# Mutating a minibinder against an RHS repeat protein

The target is an RHS repeat-associated core domain-containing protein from Enterobacterales.

Target sequence: MHPDPIGLAGGINLYSYVPNPLSWSDPLGLKPCAPTGEFDRINVGKVYRVIRPDEDPLSGLFSLNPNNIKTAAGHVTSGSRSPSQFISATKDLSIAEKWTAKTGNRIVEIDLNKVPGGAIDISSPKGLDLLGNDFARRLAKGSAEVLFDAPVPAGAINIIK

Starting binder: GPTLAERQLDAMAALADEIAYGDPGDAAYAEPNPDFDELARLVEQHMRIVAAARARGREPDEDNPDYQRFLRRYRRLLRRRQ

Structure prediction before any mutation:
């Protein structure tokens, strides 16, 4: 279903397309658009991702749909329904361990010092306020989530479980 | 204490986490997830009802006809997942 471009107020971003003064699309497709511009980036420390069996961390991590430009809130609330330009990770290893306990999928550690542009911190207090709706805030907080808006280079990645 | 709306939103967030745990690395996966899709629509419906009630200076309650319709739809999703 194509969302109403004018009907969404800043608190609910459940659709892949929402017009606003910041422009949600990048017609050149070369870099993240304005919806991520106000979030802080973290460029040091470690974050964690439970990877799918088909992901190859020796090649790097890539979004499944770099051309589906979503807001952070839209990505967080979409689940598998609408793959986006983002790659999700968590600041908290124990959350990744809880996720993999069900599936047995591998956990990678990502060294943010080695990721150009770092990660977008959507689960800090500022990040939670910027998400614009309570559901996205609860999900991002519960997962201690960060987002990458570019591929994660193989050199930043270490398989840890 | 937490309001009805807050408790319901907490429950829906917990359900979203449960649905996603089946495939936690696949947030970018292309395949439809009808349970998550329906939950996303339920969250939108709930937020509209809450916003409308608060615009009138109230919290939604169980006697609100729109909230009753929302709860029936939410309970169908829960039963489908049992």
């Amino acid at each position: 279903m194509h969302p109403d471009p004018i009907g969404l107020a800043g608190g609910i971003n459940l659709y892949s397309y929402v017009p606003n003064p910041l422009s949600w699309s990048d017609p050149l497709g070369l870099k993240p658009c304005a919806p991520t511009g106000e979030f802080d980036r973290i460029n040091v420390g470690k974050v964690y991702r439970v990877i799918r069996p088909d992901e190859d961390p020796l090649s790097g991590l890539f979004s499944l749909n770099p051309n589906n430009i979503k807001t952070a809130a839209g990505h967080v609330t979409s689940g598998s329904r609408s793959p986006s330009q983002f790659i999700s990770a968590t600041k908290d290893l124990s959350i990744a361990e809880k996720w993999t306990a069900k599936t047995g999928n591998r956990i990678v550690e990502i060294d943010l010092n080695k990721v150009p542009g770092g990660a977008i911190d959507i689960s800090s207090p500022k990040g939670l306020d910027l998400l614009g709706n309570d559901f996205a805030r609860r999900l991002a907080k519960g997962s201690a989530e960060v987002l990458f808006d570019a591929p994660v280079p193989a050199g930043a990645i270490n398989i840890i479980k | 204490g937490p309001t009805l709306a807050e408790r319901q939103l907490d429950a829906m967030a917990a359900l979203a986490d449960e649905i996603a745990y089946g495939d936690p690395g696949d947030a970018a996966y292309a395949e439809p997830n009808p349970d998550f899709d329906e939950l996303a629509r339920l969250v939108e419906q709930h937020m509209r009802i809450v916003a409308a009630a608060r615009a009138r200076g109230r919290e939604p309650d169980e006697d609100n006809p729109d909230y009753q319709r929302f709860l029936r739809r939410y309970r169908r999703l829960l039963r489908r997942r049992q």

All structures and binding outcomes here are computational predictions, not laboratory measurements.

## 1. A40L

Would A40L strengthen the binder's predicted grip on the target? Yes, it strengthens it. Ala40, in the binder's second helix, only grazes target Leu14 and Arg81. Leucine packs against target Thr77, so its longer nonpolar side chain probably helps. The binder also shifts: its Asp26 gains a salt bridge to target Arg49, while its Ala16 and Phe36 lose packing. This candidate becomes the template, the best design so far, on which new mutations are made and judged.

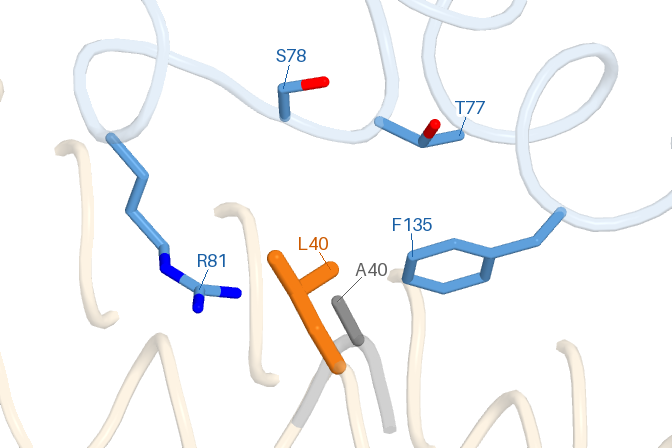
A40L, with the old side chain in gray, the new one in orange, and target Thr77, Ser78, Arg81 and Phe135 in blue. The close-ups each come from a single predicted structure, whose polar contacts are dashed; only those that persist from model to model count as bonds in the text.

## 2. P24S

In the model, does P24S tighten or loosen the complex? It loosens it. Pro24, in the binder's loop, has no stable target contact, and serine merely brushes target Val50. The pose changes, parting binder Tyr21 from target Lys102. Proline's rigid ring may help hold the loop in shape.

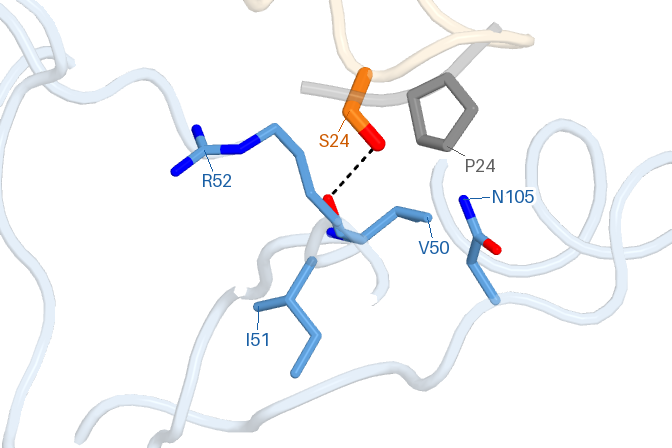
P24S beside target Val50, Ile51, Arg52 and Asn105.

## 3. Y29H

Is the Y29H candidate expected to bind worse? Yes, worse. Tyr29 in the binder's loop rests against target Ser80, whereas the smaller histidine finds no lasting partner. As the binder moves, its Tyr21 leaves target Lys102 and its Asp26 loses the salt bridge to target Arg49, which likely adds to the cost.

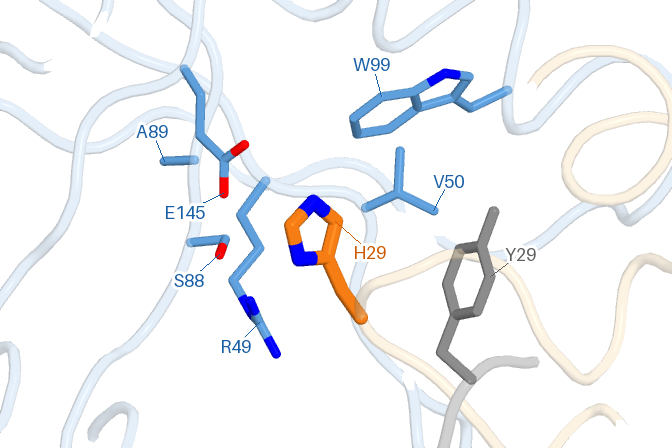
Y29H with target Arg49, Val50, Trp99 and Glu145.

## 4. A28Q/V43L

Is predicted binding gained or reduced with A28Q/V43L? Greatly reduced. In the binder's loop, Ala28 skims target Ser80, while glutamine lies against target Leu64. In the second helix, leucine meets target Phe135 just as Val43 does, but the pose shifts and binder Leu9 loses its contact with that ring. Disturbed packing around Phe135 is a possible cause, though neither mutation is tested alone.

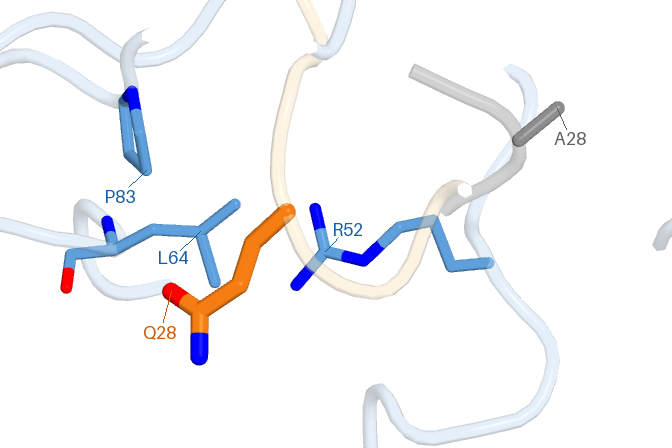
A28Q near target Arg52, Leu64 and Pro83.

## 5. L40K

True or false: compared with the template, L40K changes modelled binding very little. False; binding deteriorates. Binder Leu40 sits against target Thr77, but lysine only grazes Thr77 and Ser78. The binder resettles, and its Tyr21 comes away from target Lys102. Since leucine outranks both alanine and lysine, this spot seems to suit a sizeable, uncharged side chain.

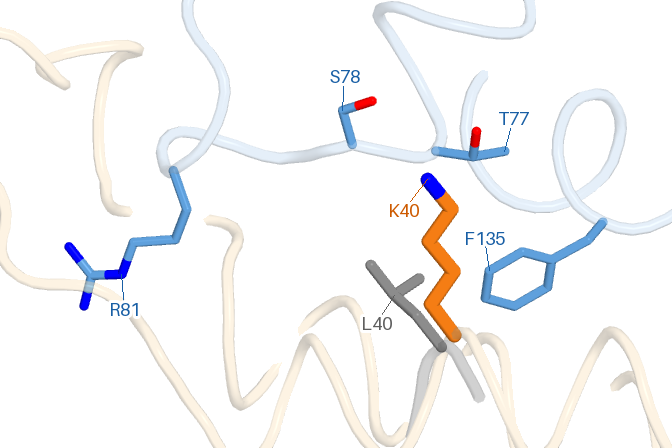
L40K alongside target Thr77, Ser78, Arg81 and Phe135.

## 6. Y29G

Is the effect of Y29G on computed affinity positive, negative or null? Negative. Glycine has no side chain to replace the packing of binder Tyr29 against target Ser80. As with histidine, the loop loses a point of contact, which probably accounts for the decline.

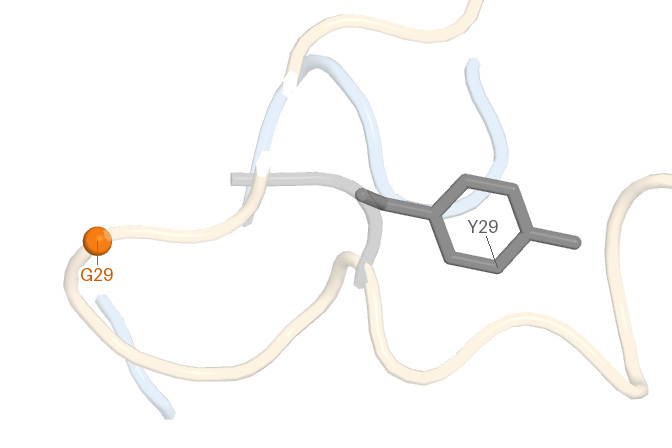
Y29G, with no target residue close enough to be drawn.

## 7. Y21W/V43I

Would Y21W/V43I strengthen the modelled grip? No, it weakens it sharply. In the template, loop residue Tyr21 leans on target Lys102, and Val43 in the second helix meets target Phe135. Both replacements add bulk and might crowd these sites. However, the candidate cannot be placed reliably on the target, so its contacts offer no explanation.

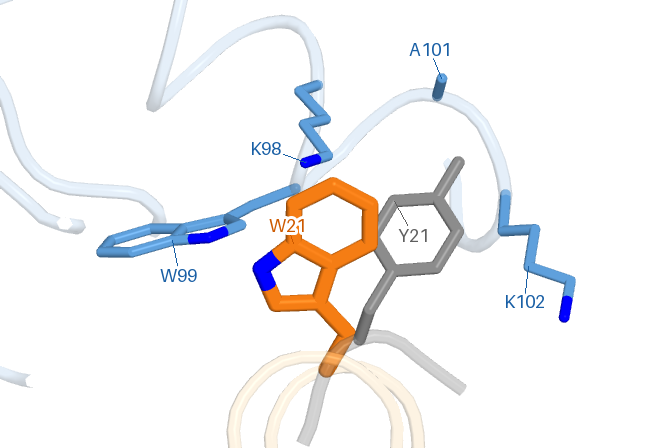
Y21W with target Lys98, Trp99, Ala101 and Lys102.

## 8. D10V/D26Y

Does D10V/D26Y tighten or loosen the computed complex? It loosens it considerably. Asp10, in the binder's first helix, forms a salt bridge with target Arg138, and Asp26 in its loop pairs with target Arg49 and Arg52. Valine and tyrosine lack the negative charge that complements these arginines. That loss is a plausible cause, but the new pose is too uncertain to read, and the mutations' effects cannot be separated.

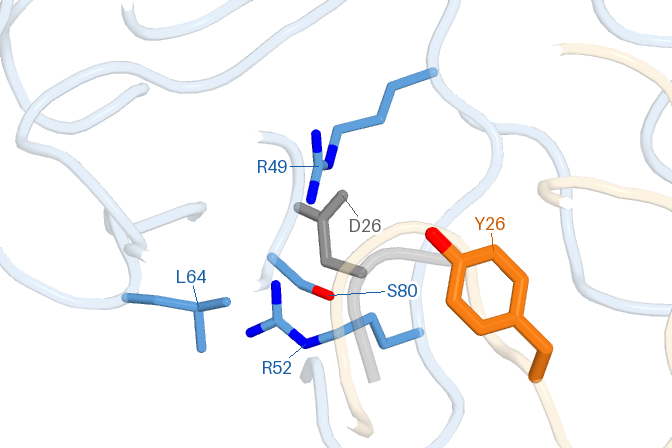
D26Y near target Arg49, Arg52, Leu64 and Ser80.

## 9. D10H/D17S

Is the D10H/D17S candidate predicted to bind worse? Yes, far worse. In the binder's first helix, Asp10 and Asp17 form salt bridges with target Arg138 and Lys98, respectively. His10 still packs against Arg138 and hydrogen-bonds to it, while Ser17 hardly reaches target Leu139. The shifted pose also brings binder Ala16 onto target Phe135. These contacts apparently cannot replace the lost charge pairing, though either mutation could dominate.

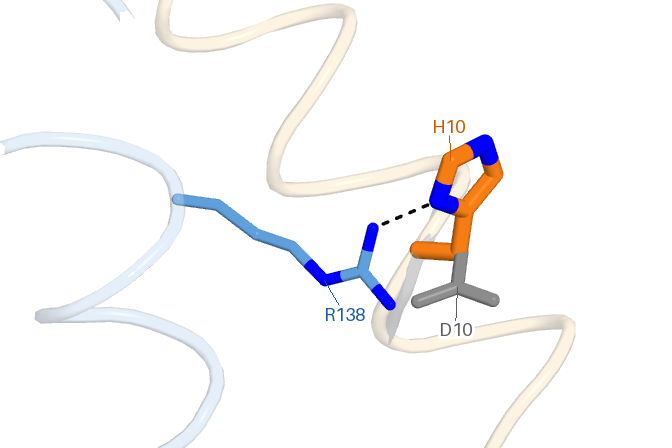
D10H next to target Arg138.

## 10. G22P

Is binding gained or reduced with G22P in the model? Heavily reduced. Gly22 in the binder's loop makes no consistent target contact, and the proline candidate has no dependable pose to inspect. Glycine permits backbone angles that proline forbids, so the loop may need that freedom here.

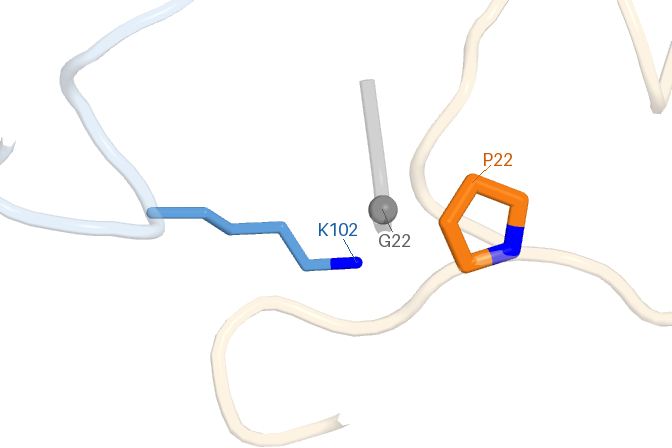
G22P near target Lys102.

## 11. D37W

True or false: D37W leaves predicted binding about where the template has it. False; binding worsens. Asp37 in the binder's second helix lies against target Arg81, and so does tryptophan, so the contacts alone do not explain the result. The pose does move, perhaps because of the added bulk or the lost negative charge beside arginine.

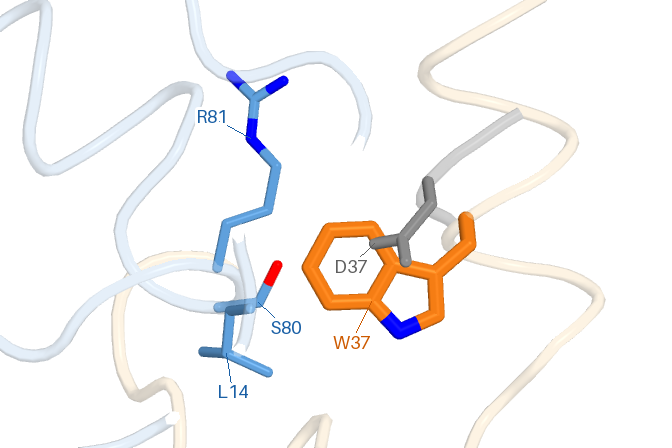
D37W with target Leu14, Ser80 and Arg81.

## 12. D23H

Is the predicted effect of D23H on affinity positive, negative or null? Strongly positive. Asp23 in the binder's loop has no regular partner. Histidine nestles among target Arg49, Ser88, Ala89, Thr90 and Trp99 and hydrogen-bonds to the backbone of target Val50. Its flat, polar ring seems to suit a pocket that offers both packing and hydrogen bonding.

In the new pose, binder Pro24 meets target Val76, and binder Glu18 and Ala20 gain backbone hydrogen bonds with target Lys102. This candidate becomes the template.

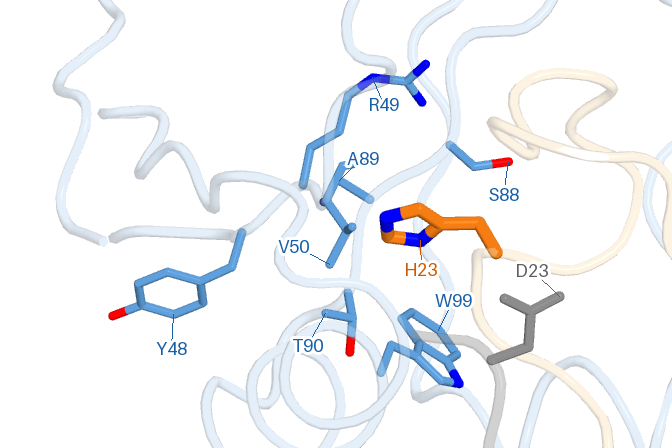
D23H among target Arg49, Val50, Ser88, Ala89, Thr90 and Trp99.

## 13. Y21P/F36Y

Would Y21P/F36Y give the binder a firmer computed grip? Yes, it would. Pro21 keeps the loop's contacts with target Lys102 and Thr103 and adds Trp99. In the second helix, Tyr36 settles against target Gly79, which Phe36 only skims. Binder Asp17 gains a hydrogen bond to target Trp99, while binder Glu18 and Ala20 lose theirs to Lys102. Closer packing may explain the gain, but neither mutation can be credited alone. Both enter the template.

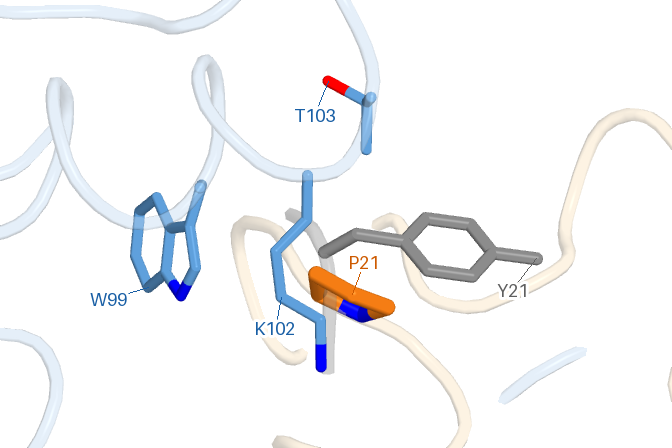
Y21P beside target Trp99, Lys102 and Thr103.

## 14. G25N

In the model, does G25N tighten or loosen the complex? It loosens it. Gly25 in the binder's loop lightly touches target His75 and Val76. Asparagine packs against His75 and hydrogen-bonds to it, but neighbouring binder Pro24 loses contact with target Leu139 and Ser143. The new interaction seems to be worth less than the packing it displaces.

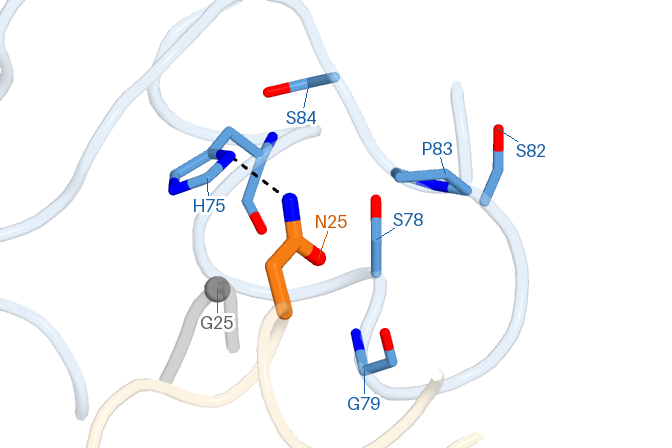
G25N near target His75, Ser78, Gly79 and Ser82.

## 15. Y29R/E44D

Is the Y29R/E44D candidate expected to bind worse? No, better. In this template, loop residue Tyr29 lies against target Arg52 and Leu64. Arg29 instead makes a backbone-to-backbone hydrogen bond with target Arg81. Binder Asn33 gains a backbone hydrogen bond with target Ser80, and binder Pro24 takes over from Pro21 against target Trp99.

Position 44, in the second helix, has no stable target contact before or after. A better-seated loop is therefore a plausible reason, although the mutations are not tested separately. Both are kept.

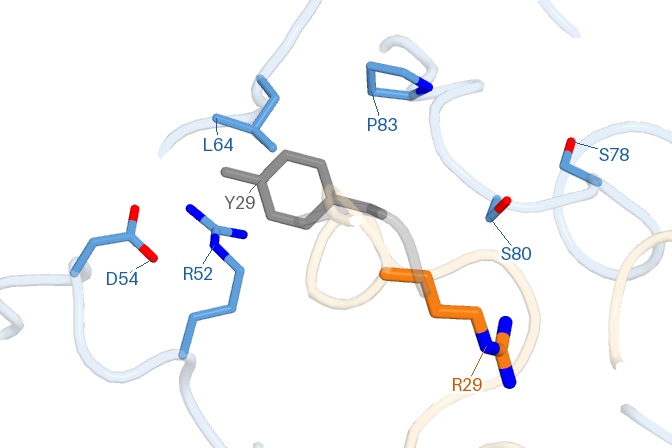
Y29R with target Arg52, Asp54, Leu64 and Ser80.

## The resulting design

The best design overall carries Y21P/D23H/Y29R/F36Y/A40L/E44D. It is predicted to bind far better than the start, and its interface is modelled with confidence.

Final sequence: GPTLAERQLDAMAALADEIAPGHPGDAARAEPNPDYDELLRLVDQHMRIVAAARARGREPDEDNPDYQRFLRRYRRLLRRRQ

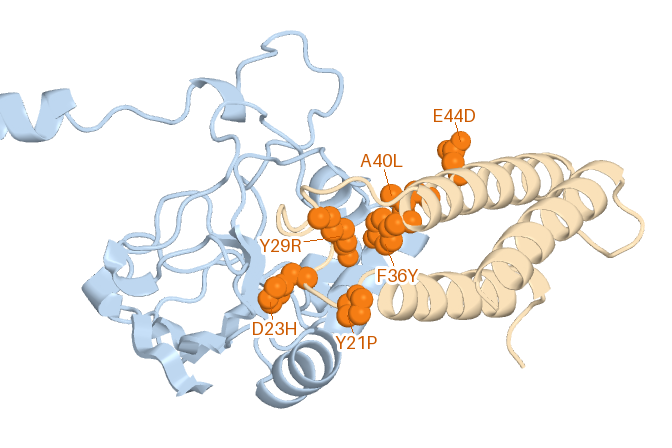
The whole final complex, with the target in pale blue, the binder in pale orange, and side chains that differ from the start as orange spheres.

## What this target wants from a binder

The predictions favor a binder loop that fits closely against the target. Above all, they favor histidine at 23, in the pocket formed by the target's strands and Trp99. Around it, they prefer glycine at 22 and 25 and proline at 24, which packs against target Val76, Trp99, Leu139 and Ser143. Binder Pro21 with Tyr36, and Arg29 with Asp44, are supported only as pairs.

They also favor acidic side chains facing the target's basic ones: binder Asp10 at Arg138, Asp17 at Lys98 and Lys102, and Asp26 at Arg49. On the binder's helices, nonpolar Leu9 and Val43 cover target Phe135, and leucine is the best residue tried at 40.

The predictions argue against removing those aspartates or enlarging Val43, although that evidence comes from paired mutations. They also disfavor proline at 22, serine at 24, asparagine at 25, histidine or glycine at 29, tryptophan at 37 and lysine at 40.